Side-chain swaps in an antibody Fv directed at a prophage protein

The surface that the antibody Fv covered on its target, a prophage protein, was built from helices and their neighbouring loops. It was largely hydrophobic, with a few acidic and other polar side chains among the nonpolar ones.

Target sequence: MALPYATWKVSDDKELKLRLTSLQATKVEEKIGANLLKMFMPAEGEAFALPPLKVMLLLTHGALQKFEHGLSFEDVSDLYDDYVDNGGDQAAFMADVILPMLQVSGFMPREKTSKKTPKKSKAKMEVVE

Starting Fv sequence: VH: QVQLQQSGPRLVRPSQTLSLTCAISGDSVSSPNVTRNWIRQSPSRGLEWLGYTFFILGWYNDYAVSVKSRITVNPDTSRNQFTLQLNSVTPEDTALYYCARILVPGKSQYWGQGTLVTVSS VL: QSALTQPASVSGSPGQSITISCTGTSSDVVSLNYISWYQQHPDKAPKVLLYYVNKRPSGVSSRFSGSKSGNTASLTISGLQAEDQADYHCSSLPVFKRRVFGGGTKLTVL

Folding the sequences together gives this model.
């Protein structure tokens, strides 16, 4: 099965492709000095909290290298500022960009194959360009 | 196609616990990027969001302040459903209760048919 | 009091444009970036018309549009039709925070 990519709609005119490779993930972990997925795990007895913005931008920078190599971290920060100027914020970025990117890149747990659709699931493959 | 099927009692006595179930077909209750919500509607209060559960590497909940001390929303992965428990009900909890699956950030929404619950002695 | 305030009713004639307001309190509890709008006909579940202020789900008519300015979000219905007679609800649906609905607005088409 071909692995899909996620997208980041920075503005109505600008959309970027995202896929985090294992090499890029290790580079991000080196920069943050920690296992990257621990930023998304609940702390014992605490409500969910968003990861630091720096972690999100480092992940985004790493995930852009497959399709948009040559972008610097500062370029990604500028793109995020544009995203905010177009109505985005950190919570929306987590939900619309980071989580879908981690899922399609294989870093979030996949659902087990199941019979949750007893008759017919949609036989639709994601389009990869 | 995702479908939500509600079940539960139509009449509950004051001080008892209201328990409702929302069964999901066409999707997993543990799918990431979605919230599983309970919302109620009454003539006097309109629509009220009560709480949700969602999954990001683990399960999280949050609840409306007005019911926070009495409410629990739980997933049941073995039955592919999620539940509402509302403790210590009063007649003011009489409402039409909906479950809703809202894709984060709310682009796609699937709602159950609604369950009218009356709280009276 | 609700964190989102809507007028109780609005009316318009076929072919006109009407606007329904949804005003947040000055508190940080309600973000207007997450405003969604719902249409609800009698005895039916609400149907989402707009999310993130102005984004339309697939299958929603372009006659429905949304905007925000200051502390107020607005739903505009252009080319008003008889079937637009319904209740309209605004809500704030932030991803990881508590959610809230406005009190609802009854639209009458005269």
């Amino acid at each position: 099965m071909a692995l899909p990519y996620a997208t980041w709609k920075v503005s109505d005119d600008k959309e970027l492709k995202l896929r985090l490779t294992s090499l890029q993930a290790t580079k991000v972990e080196e920069k943050i000095g920690a296992n990257l997925l621990k930023m998304f795990m609940p702390a014992e007895g605490e409500a969910f909290a968003l990861p630091p913005l720096k972690v999100m931008l480092l992940l985004t920078h790493g995930a852009l290298q497959k399709f948009e190599h040559g972008l610097s971290f500062e370029d990604v920060s500028d793109l995020y500022d544009d995203y905010v100027d177009n109505g985005g914020d950190q919570a929306a970025f987590m939900a619309d960009v980071i989580l879908p990117m981690l899922q399609v890149s294989g870093f979030m747990p996949r659902e087990k194959t199941s019979k949750k659709t007893p008759k017919k699931s949609k036989a639709k493959m994601e389009v990869v360009e | 196609q995702v479908q939500l099927q509600q079940s539960g009692p139509r009449l509950v006595r004051p001080s008892q616990t209201l328990s409702l179930t929302c069964a999901i077909s066409g999707d997993s209750v543990s799918s990431p990027n979605v919230t599983r919500n309970w919302i109620r509607q009454s003539p006097s209060r309109g629509l009220e969001w009560l709480g949700y559960t969602f999954f990001i590497l683990g399960w999280y909940n949050d609840y409306a302040v007005s019911v926070k001390s009495r409410i629990t929303v739980n997933p049941d992965t073995s039955r592919n459903q999620f539940t509402l428990q509302l403790n210590s009900v009063t007649p003011e909890d009489t409402a039409l209760y909906y479950c809703a699956r809202i894709l984060v950030p709310g682009k796609s929404q699937y709602w159950g048919q609604g369950t009218l619950v009356t709280v009276s002695s | 009091q609700s964190a989102l305030t809507q007028p109780a009713s609005v009316s318009g004639s076929p072919g006109q444009s009407i606007t329904i307001s949804c005003t947040g309190t000055s508190s940080d509890v309600v973000s207007l970036n997450y405003i969604s709008w719902y249409q609800q006909h009698p005895d039916k579940a609400p149907k989402v018309l707009l999310y993130y202020v102005n984004k339309r789900p697939s299958g929603v008519s372009s006659r429905f549009s949304g905007s925000k300015s200051g502390n107020t979000a607005s739903l505009t219905i252009s080319g008003l039709q008889a079937e637009d007679q319904a209740d309209y609800h605004c809500s704030s649906l932030p991803v990881f925070k508590r959610r809230v609905f406005g009190g609802g607005t009854k639209l009458t088409v005269l």

All structures and outcomes described here were computed, and none was measured in an assay. Numbering is sequential along each chain and follows no antibody scheme. Binder residues are marked heavy or light, and all others belong to the target. Each trial was compared with the parent sequence, the best design up to that point.

The first trial put serine in place of heavy Tyr60, in CDR-H2. Computationally, this variant bound less favorably than the parent sequence. The tyrosine had hydrogen-bonded to the backbone of Phe40 and lain against the loop residues Pro42, Ala47 and Phe48. The variant could not be placed reliably, but serine presumably covered less of this loop, with nothing else in the binder to make up the loss.

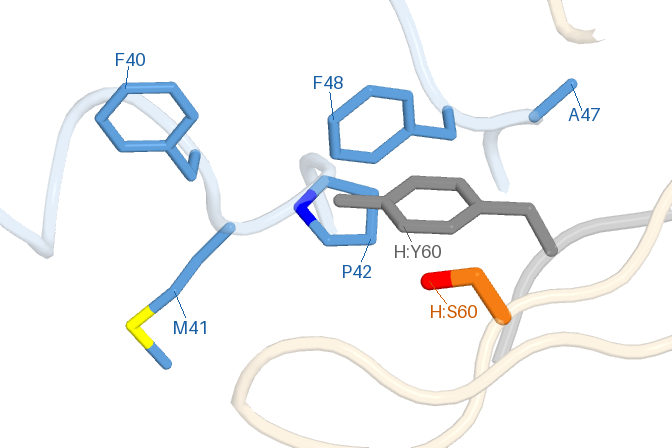
Serine (new side chain, orange) in place of heavy Tyr60 (old side chain, gray), with target Phe40, Pro42, Ala47 and Phe48 in blue. Only one of the repeated predictions is pictured each time, with dashes for its possible hydrogen bonds; the text goes by what most predictions agree on, which may be fewer bonds.

With leucine in place of heavy Pro32, in CDR-H1, and glutamate in place of heavy Ile56, in CDR-H2, the Fv was predicted to bind more loosely. The proline had rested on Gln103 and the isoleucine on Phe48 and Leu99, while the new contacts remained uncertain. A carboxylate facing two hydrophobic side chains was a plausible cause, although this trial did not separate the swaps.

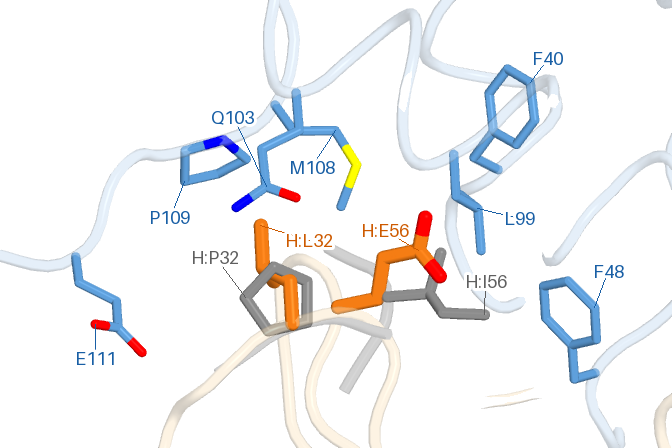
Glutamate in place of heavy Ile56 and leucine in place of heavy Pro32, overlaid on the parent pose near target Phe48, Leu99 and Gln103.

For serine in place of light Tyr52, in CDR-L2, the computed result was weaker binding. The tyrosine had formed a hydrogen bond with Asp96, on a target helix. No dependable structure emerged, but the much shorter serine probably could not bring its hydroxyl within reach of the aspartate.

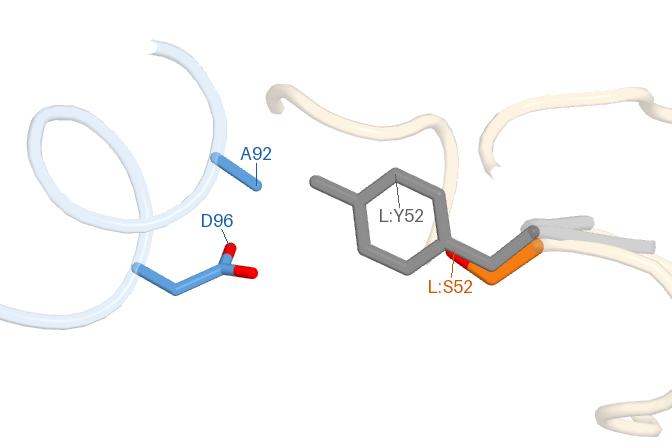
Serine in place of light Tyr52, overlaid on the parent pose beside target Ala92 and Asp96.

The Fv carrying asparagine in place of heavy Pro105, in CDR-H3, was modelled as binding more favorably and became the parent sequence. Proline had only leaned on Asp96, whereas asparagine hydrogen-bonded to it, and a hydrogen-bond donor is a natural partner for a carboxylate. The binder also shifted, bringing light Tyr52 onto Ala92, light Val95 onto Ala91 and light Phe96 onto Leu99. In exchange, light Phe96 left Leu50 and Met94, and light Tyr34 lost its bond to the Ala92 backbone. The new hydrogen bond may therefore have been only part of the explanation.

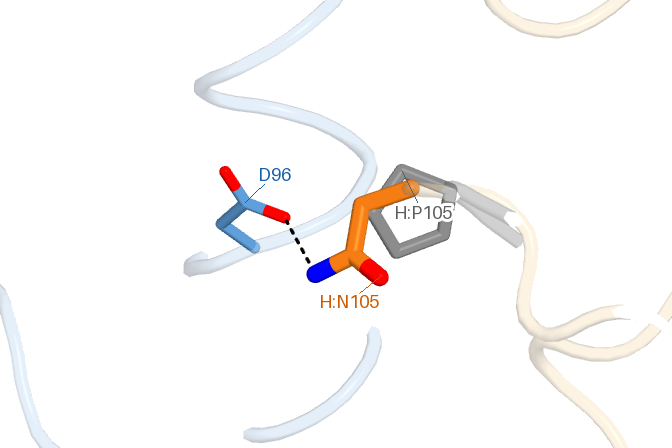
Asparagine in place of heavy Pro105, beside target Asp96.

After arginine was put in place of heavy Tyr60, the Fv was expected to bind far more loosely. In this parent the ring had lain against Pro42 and Phe48. The variant's position was unresolved, but a flexible, charged side chain seemed a poor match for those nonpolar residues.

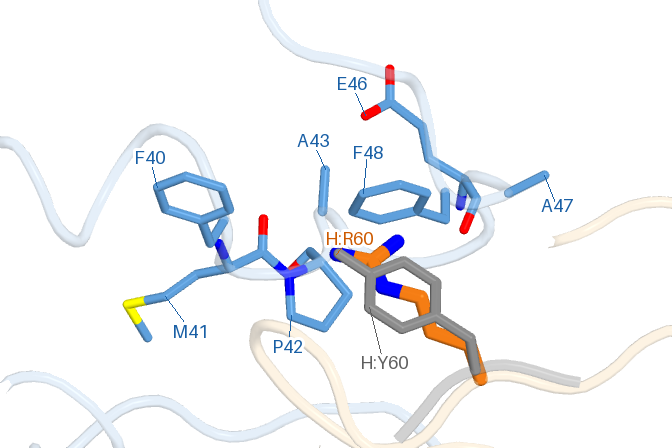
Arginine in place of heavy Tyr60, superimposed on the parent pose near target Pro42, Glu46 and Phe48.

Leucine in place of heavy Phe54, in CDR-H2, gave tighter computed binding and was carried forward. Phenylalanine had pressed against Phe48, which leucine merely grazed, so the local contact did not explain the gain. The smaller side chain may have let the binder settle differently. As the pose moved, heavy Leu57 met Met108, heavy Tyr60 met Glu46, and heavy Asn61 formed a backbone-to-backbone hydrogen bond with Glu46, while heavy Pro32 came away from Gln103.

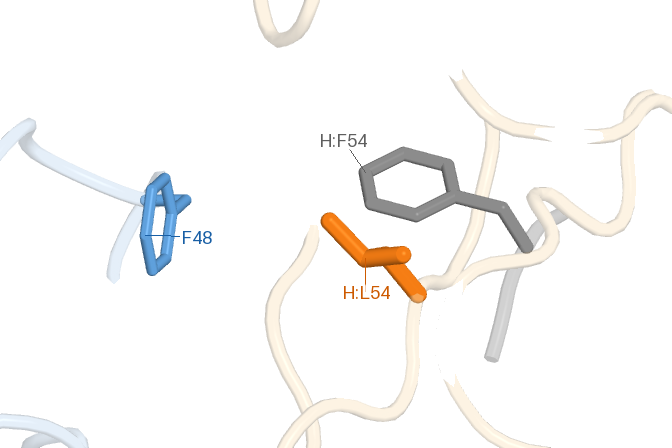
Leucine in place of heavy Phe54, next to target Phe48.

The next trial combined leucine in place of heavy Ile56 with glycine in place of light Ser58, in CDR-L2. Computationally, this Fv bound comparably to the parent sequence, which was retained. Leucine kept the isoleucine's contacts with Phe40, Phe48 and Leu99 and added Met108, although heavy Tyr60 lost touch with Glu46. Neither residue at light position 58 engaged the target consistently. The hydrophobic patch apparently accepted either aliphatic shape.

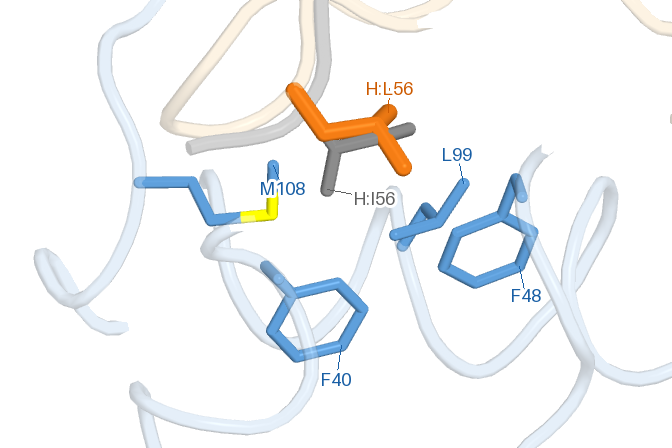
Leucine in place of heavy Ile56, among target Phe40, Phe48, Leu99 and Met108.

With glutamate in place of heavy Tyr60 and leucine in place of light Phe96, in CDR-L3, the Fv was predicted to bind much more loosely. The tyrosine had bonded to the Phe40 backbone and covered Pro42, Glu46, Ala47 and Phe48. The phenylalanine had sat among Phe48, Leu50, Met94 and Leu99. Two aromatic neighbours of Phe48 were thus removed at once, and no trustworthy structure showed which loss mattered more.

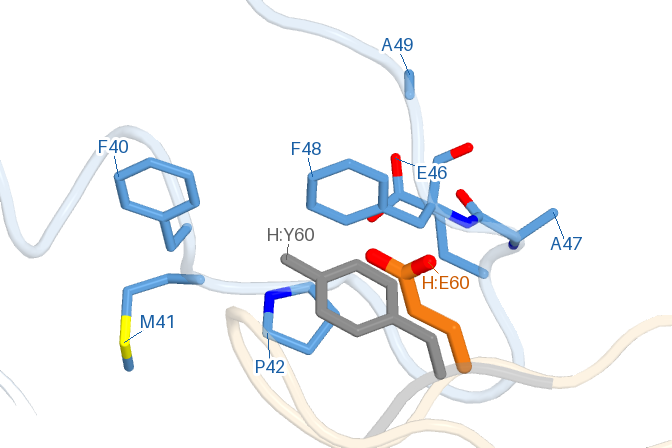
Glutamate in place of heavy Tyr60, overlaid on the parent pose near target Phe40, Pro42, Glu46 and Phe48.

For tyrosine in place of heavy Leu54, the calculation gave far weaker binding. The new ring lay against Phe48, which leucine had only brushed, while heavy Asp62 gained a contact with Ala47 and light Phe96 lost its contact with Leu99. These modest changes did not account for so large a loss. Since phenylalanine had also fared worse than leucine, a ring here may have hindered the seating of the binder, with the hydroxyl adding a polar penalty.

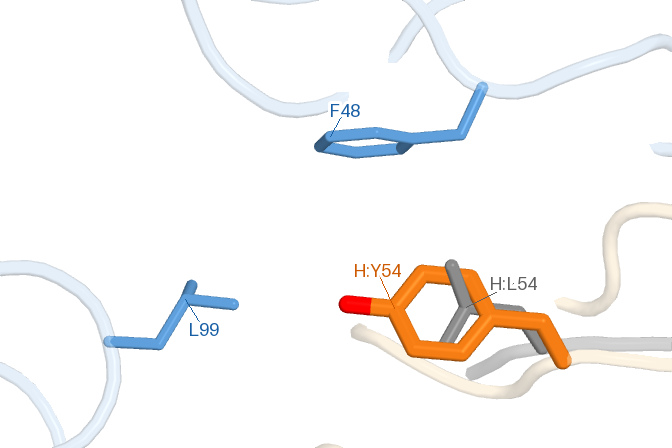
Tyrosine in place of heavy Leu54, with target Phe48 and Leu99.

An Fv with valine in place of heavy Asn105 and arginine in place of light Phe96 was modelled as binding far less favorably than the parent sequence. Its arrangement on the target was uncertain, and either swap could have been responsible. Valine has no side-chain donor to offer Asp96, and arginine would bring a charge into the nonpolar cluster of Phe48, Leu50, Met94 and Leu99.

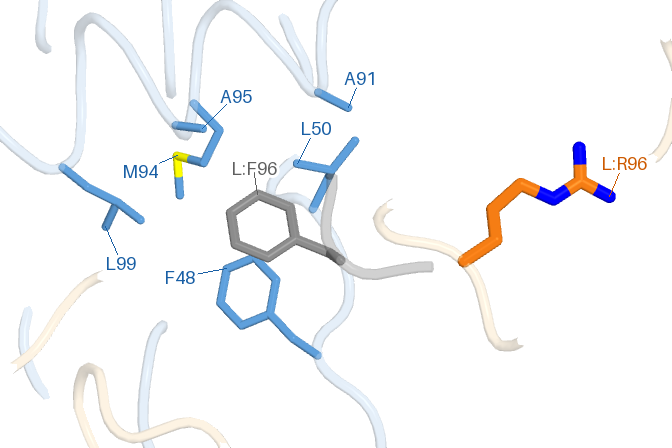
Arginine in place of light Phe96, superimposed on the parent pose among target Phe48, Leu50, Met94 and Leu99.

Once serine stood in place of heavy Ile56, the Fv was expected to bind far more loosely. Isoleucine had contacted Phe40, Phe48 and Leu99, and no reliable contacts could be assigned to serine. Given that leucine had been tolerated, the position appeared to need hydrophobic bulk, which a small polar residue could not supply.

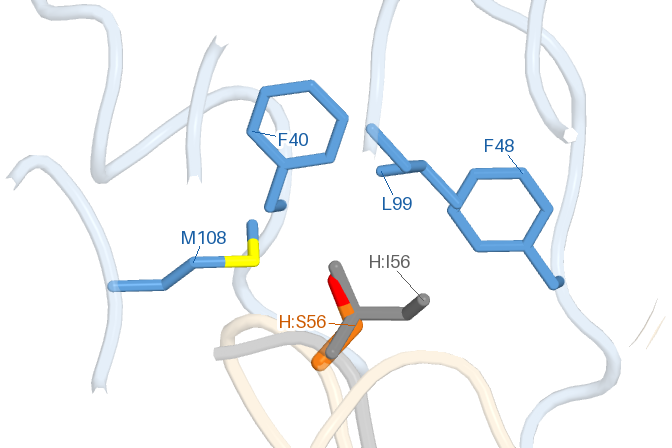
Serine in place of heavy Ile56, overlaid on the parent pose near target Phe40, Phe48, Leu99 and Met108.

Glutamate in place of heavy Tyr60, this time alone, gave much weaker computed binding. The complex was poorly defined, but the swap removed the side chain that had covered the loop and bonded to the Phe40 backbone, and it probably set a negative charge near Glu46. Because this swap sufficed for a large loss, the earlier pairing revealed little about leucine at light position 96.

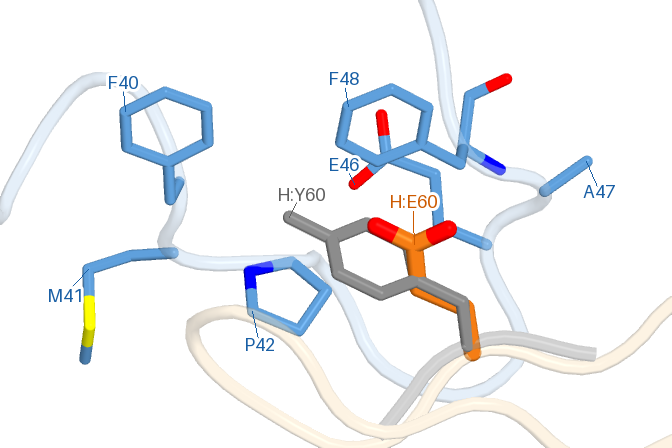
Glutamate in place of heavy Tyr60, laid over the parent pose beside target Phe40, Pro42, Glu46, Ala47 and Phe48.

Another trial paired phenylalanine in place of heavy Leu57 with serine in place of heavy Tyr60, both in CDR-H2. Computationally, this Fv bound more favorably than the parent sequence, and both swaps were kept. Phenylalanine preserved the leucine's contacts with Leu37, Phe40 and Met108 and extended to Leu102 and Phe107. Serine still touched Pro42, Ala47 and Phe48, but gave up the Glu46 contact and the bond to Phe40. Heavy Leu54 closed onto Phe48, and heavy Asn61 lost its backbone bond with Glu46. Serine alone had been unfavorable in the starting sequence, so fuller hydrophobic packing by phenylalanine may have offset its cost. The parent had changed since then, however, and neither swap was isolated in this background.

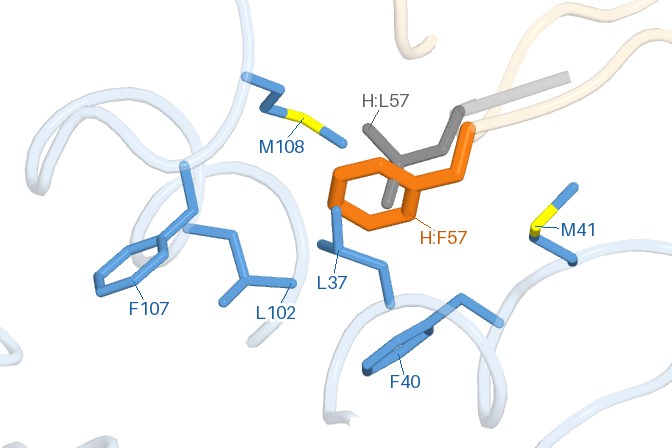
Phenylalanine in place of heavy Leu57, among target Leu37, Phe40, Leu102, Phe107 and Met108.

With glutamate in place of heavy Ile56 as a single swap, the Fv was predicted to bind far more loosely. Isoleucine had rested on Phe48 and Leu99, and the variant found no well-defined position. Burying a carboxylate there would strip away its water without supplying a polar partner, which probably explained the loss and agreed with the other swaps at this site.

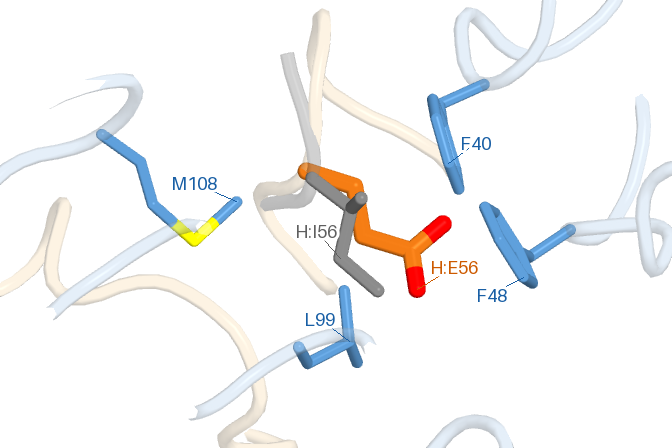
Glutamate in place of heavy Ile56, superimposed on the parent pose near target Phe40, Phe48, Leu99 and Met108.

For glutamine in place of heavy Leu54 together with methionine in place of heavy Ser60, the computed binding was much weaker. Both original residues had touched Phe48, and the serine also Pro42 and Ala47. The new contacts were too uncertain to interpret. A polar amide beside Phe48 or a poorly fitting methionine could each have contributed.

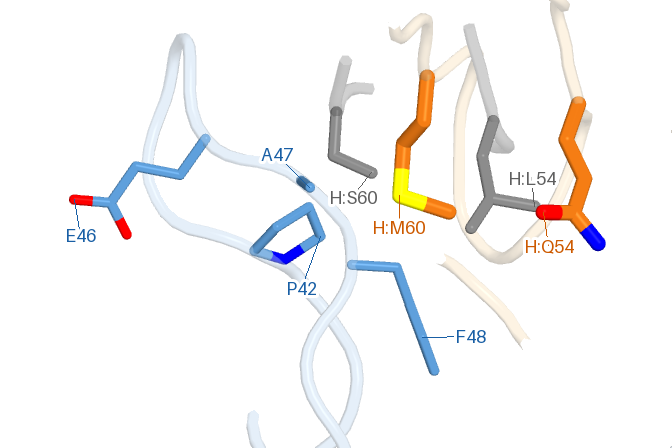
Methionine in place of heavy Ser60 and glutamine in place of heavy Leu54, with target Pro42, Glu46, Ala47 and Phe48.

The Fv carrying phenylalanine in place of light Tyr52 was modelled as binding less favorably than the parent sequence. The ring still lay against Asp96 but no longer hydrogen-bonded to it, and light Tyr34 gained a contact with Ala92. Taken with the serine variant, this suggested that the site needed both the hydroxyl and the ring that held it within reach.

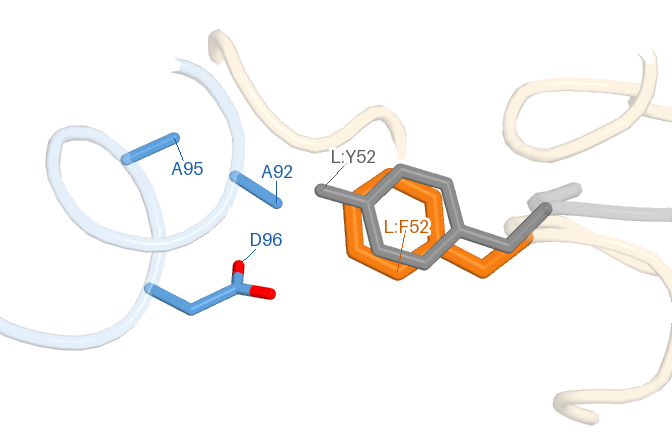
Phenylalanine in place of light Tyr52, beside target Ala92, Ala95 and Asp96.

The best design overall carried heavy Leu54, heavy Phe57, heavy Ser60 and heavy Asn105, with the light chain unchanged. It was predicted to bind far better than the starting Fv, and its interface was modelled with moderate confidence.

Final Fv sequence: VH: QVQLQQSGPRLVRPSQTLSLTCAISGDSVSSPNVTRNWIRQSPSRGLEWLGYTLFIFGWSNDYAVSVKSRITVNPDTSRNQFTLQLNSVTPEDTALYYCARILVNGKSQYWGQGTLVTVSS VL: QSALTQPASVSGSPGQSITISCTGTSSDVVSLNYISWYQQHPDKAPKVLLYYVNKRPSGVSSRFSGSKSGNTASLTISGLQAEDQADYHCSSLPVFKRRVFGGGTKLTVL

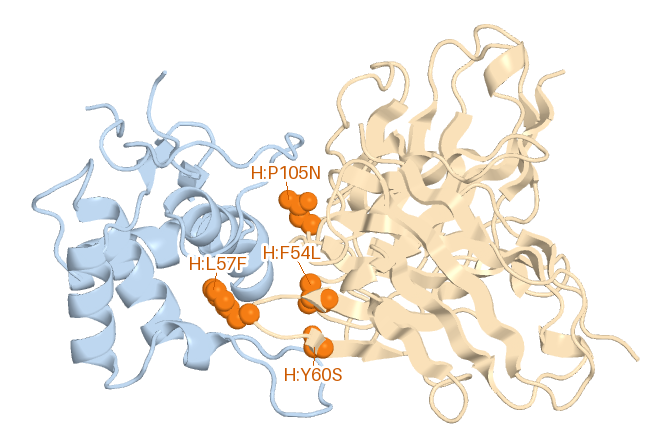
The whole final complex, with the target in pale blue, the binder in pale orange and the side chains that differ from the start as orange spheres.

The predictions favored a binder that covered the target's hydrophobic surface, around Phe48 and Leu99, with CDR-H2 and CDR-L3. Heavy position 56 did best with isoleucine or leucine, and heavy position 54 with leucine rather than an aromatic ring. Heavy Phe57, reaching Leu102 and Phe107, was favored in combination with heavy Ser60, whereas tyrosine was the best residue tried at heavy position 60 alongside heavy Leu57. Light Phe96 lay against Phe48, Leu50, Met94 and Leu99, although it was never varied alone.

At Asp96, the predictions favored hydrogen-bond donors, supplied by heavy Asn105 and light Tyr52. The final model also held a hydrogen bond from light Tyr34 to Asp89 and a salt bridge from heavy Arg101 to Glu111, neither of them tested. The swaps to avoid were charged residues at heavy positions 56 and 60, a small polar residue at heavy position 56, tyrosine at heavy position 54, and those that withdrew the hydroxyl of light Tyr52 from Asp96.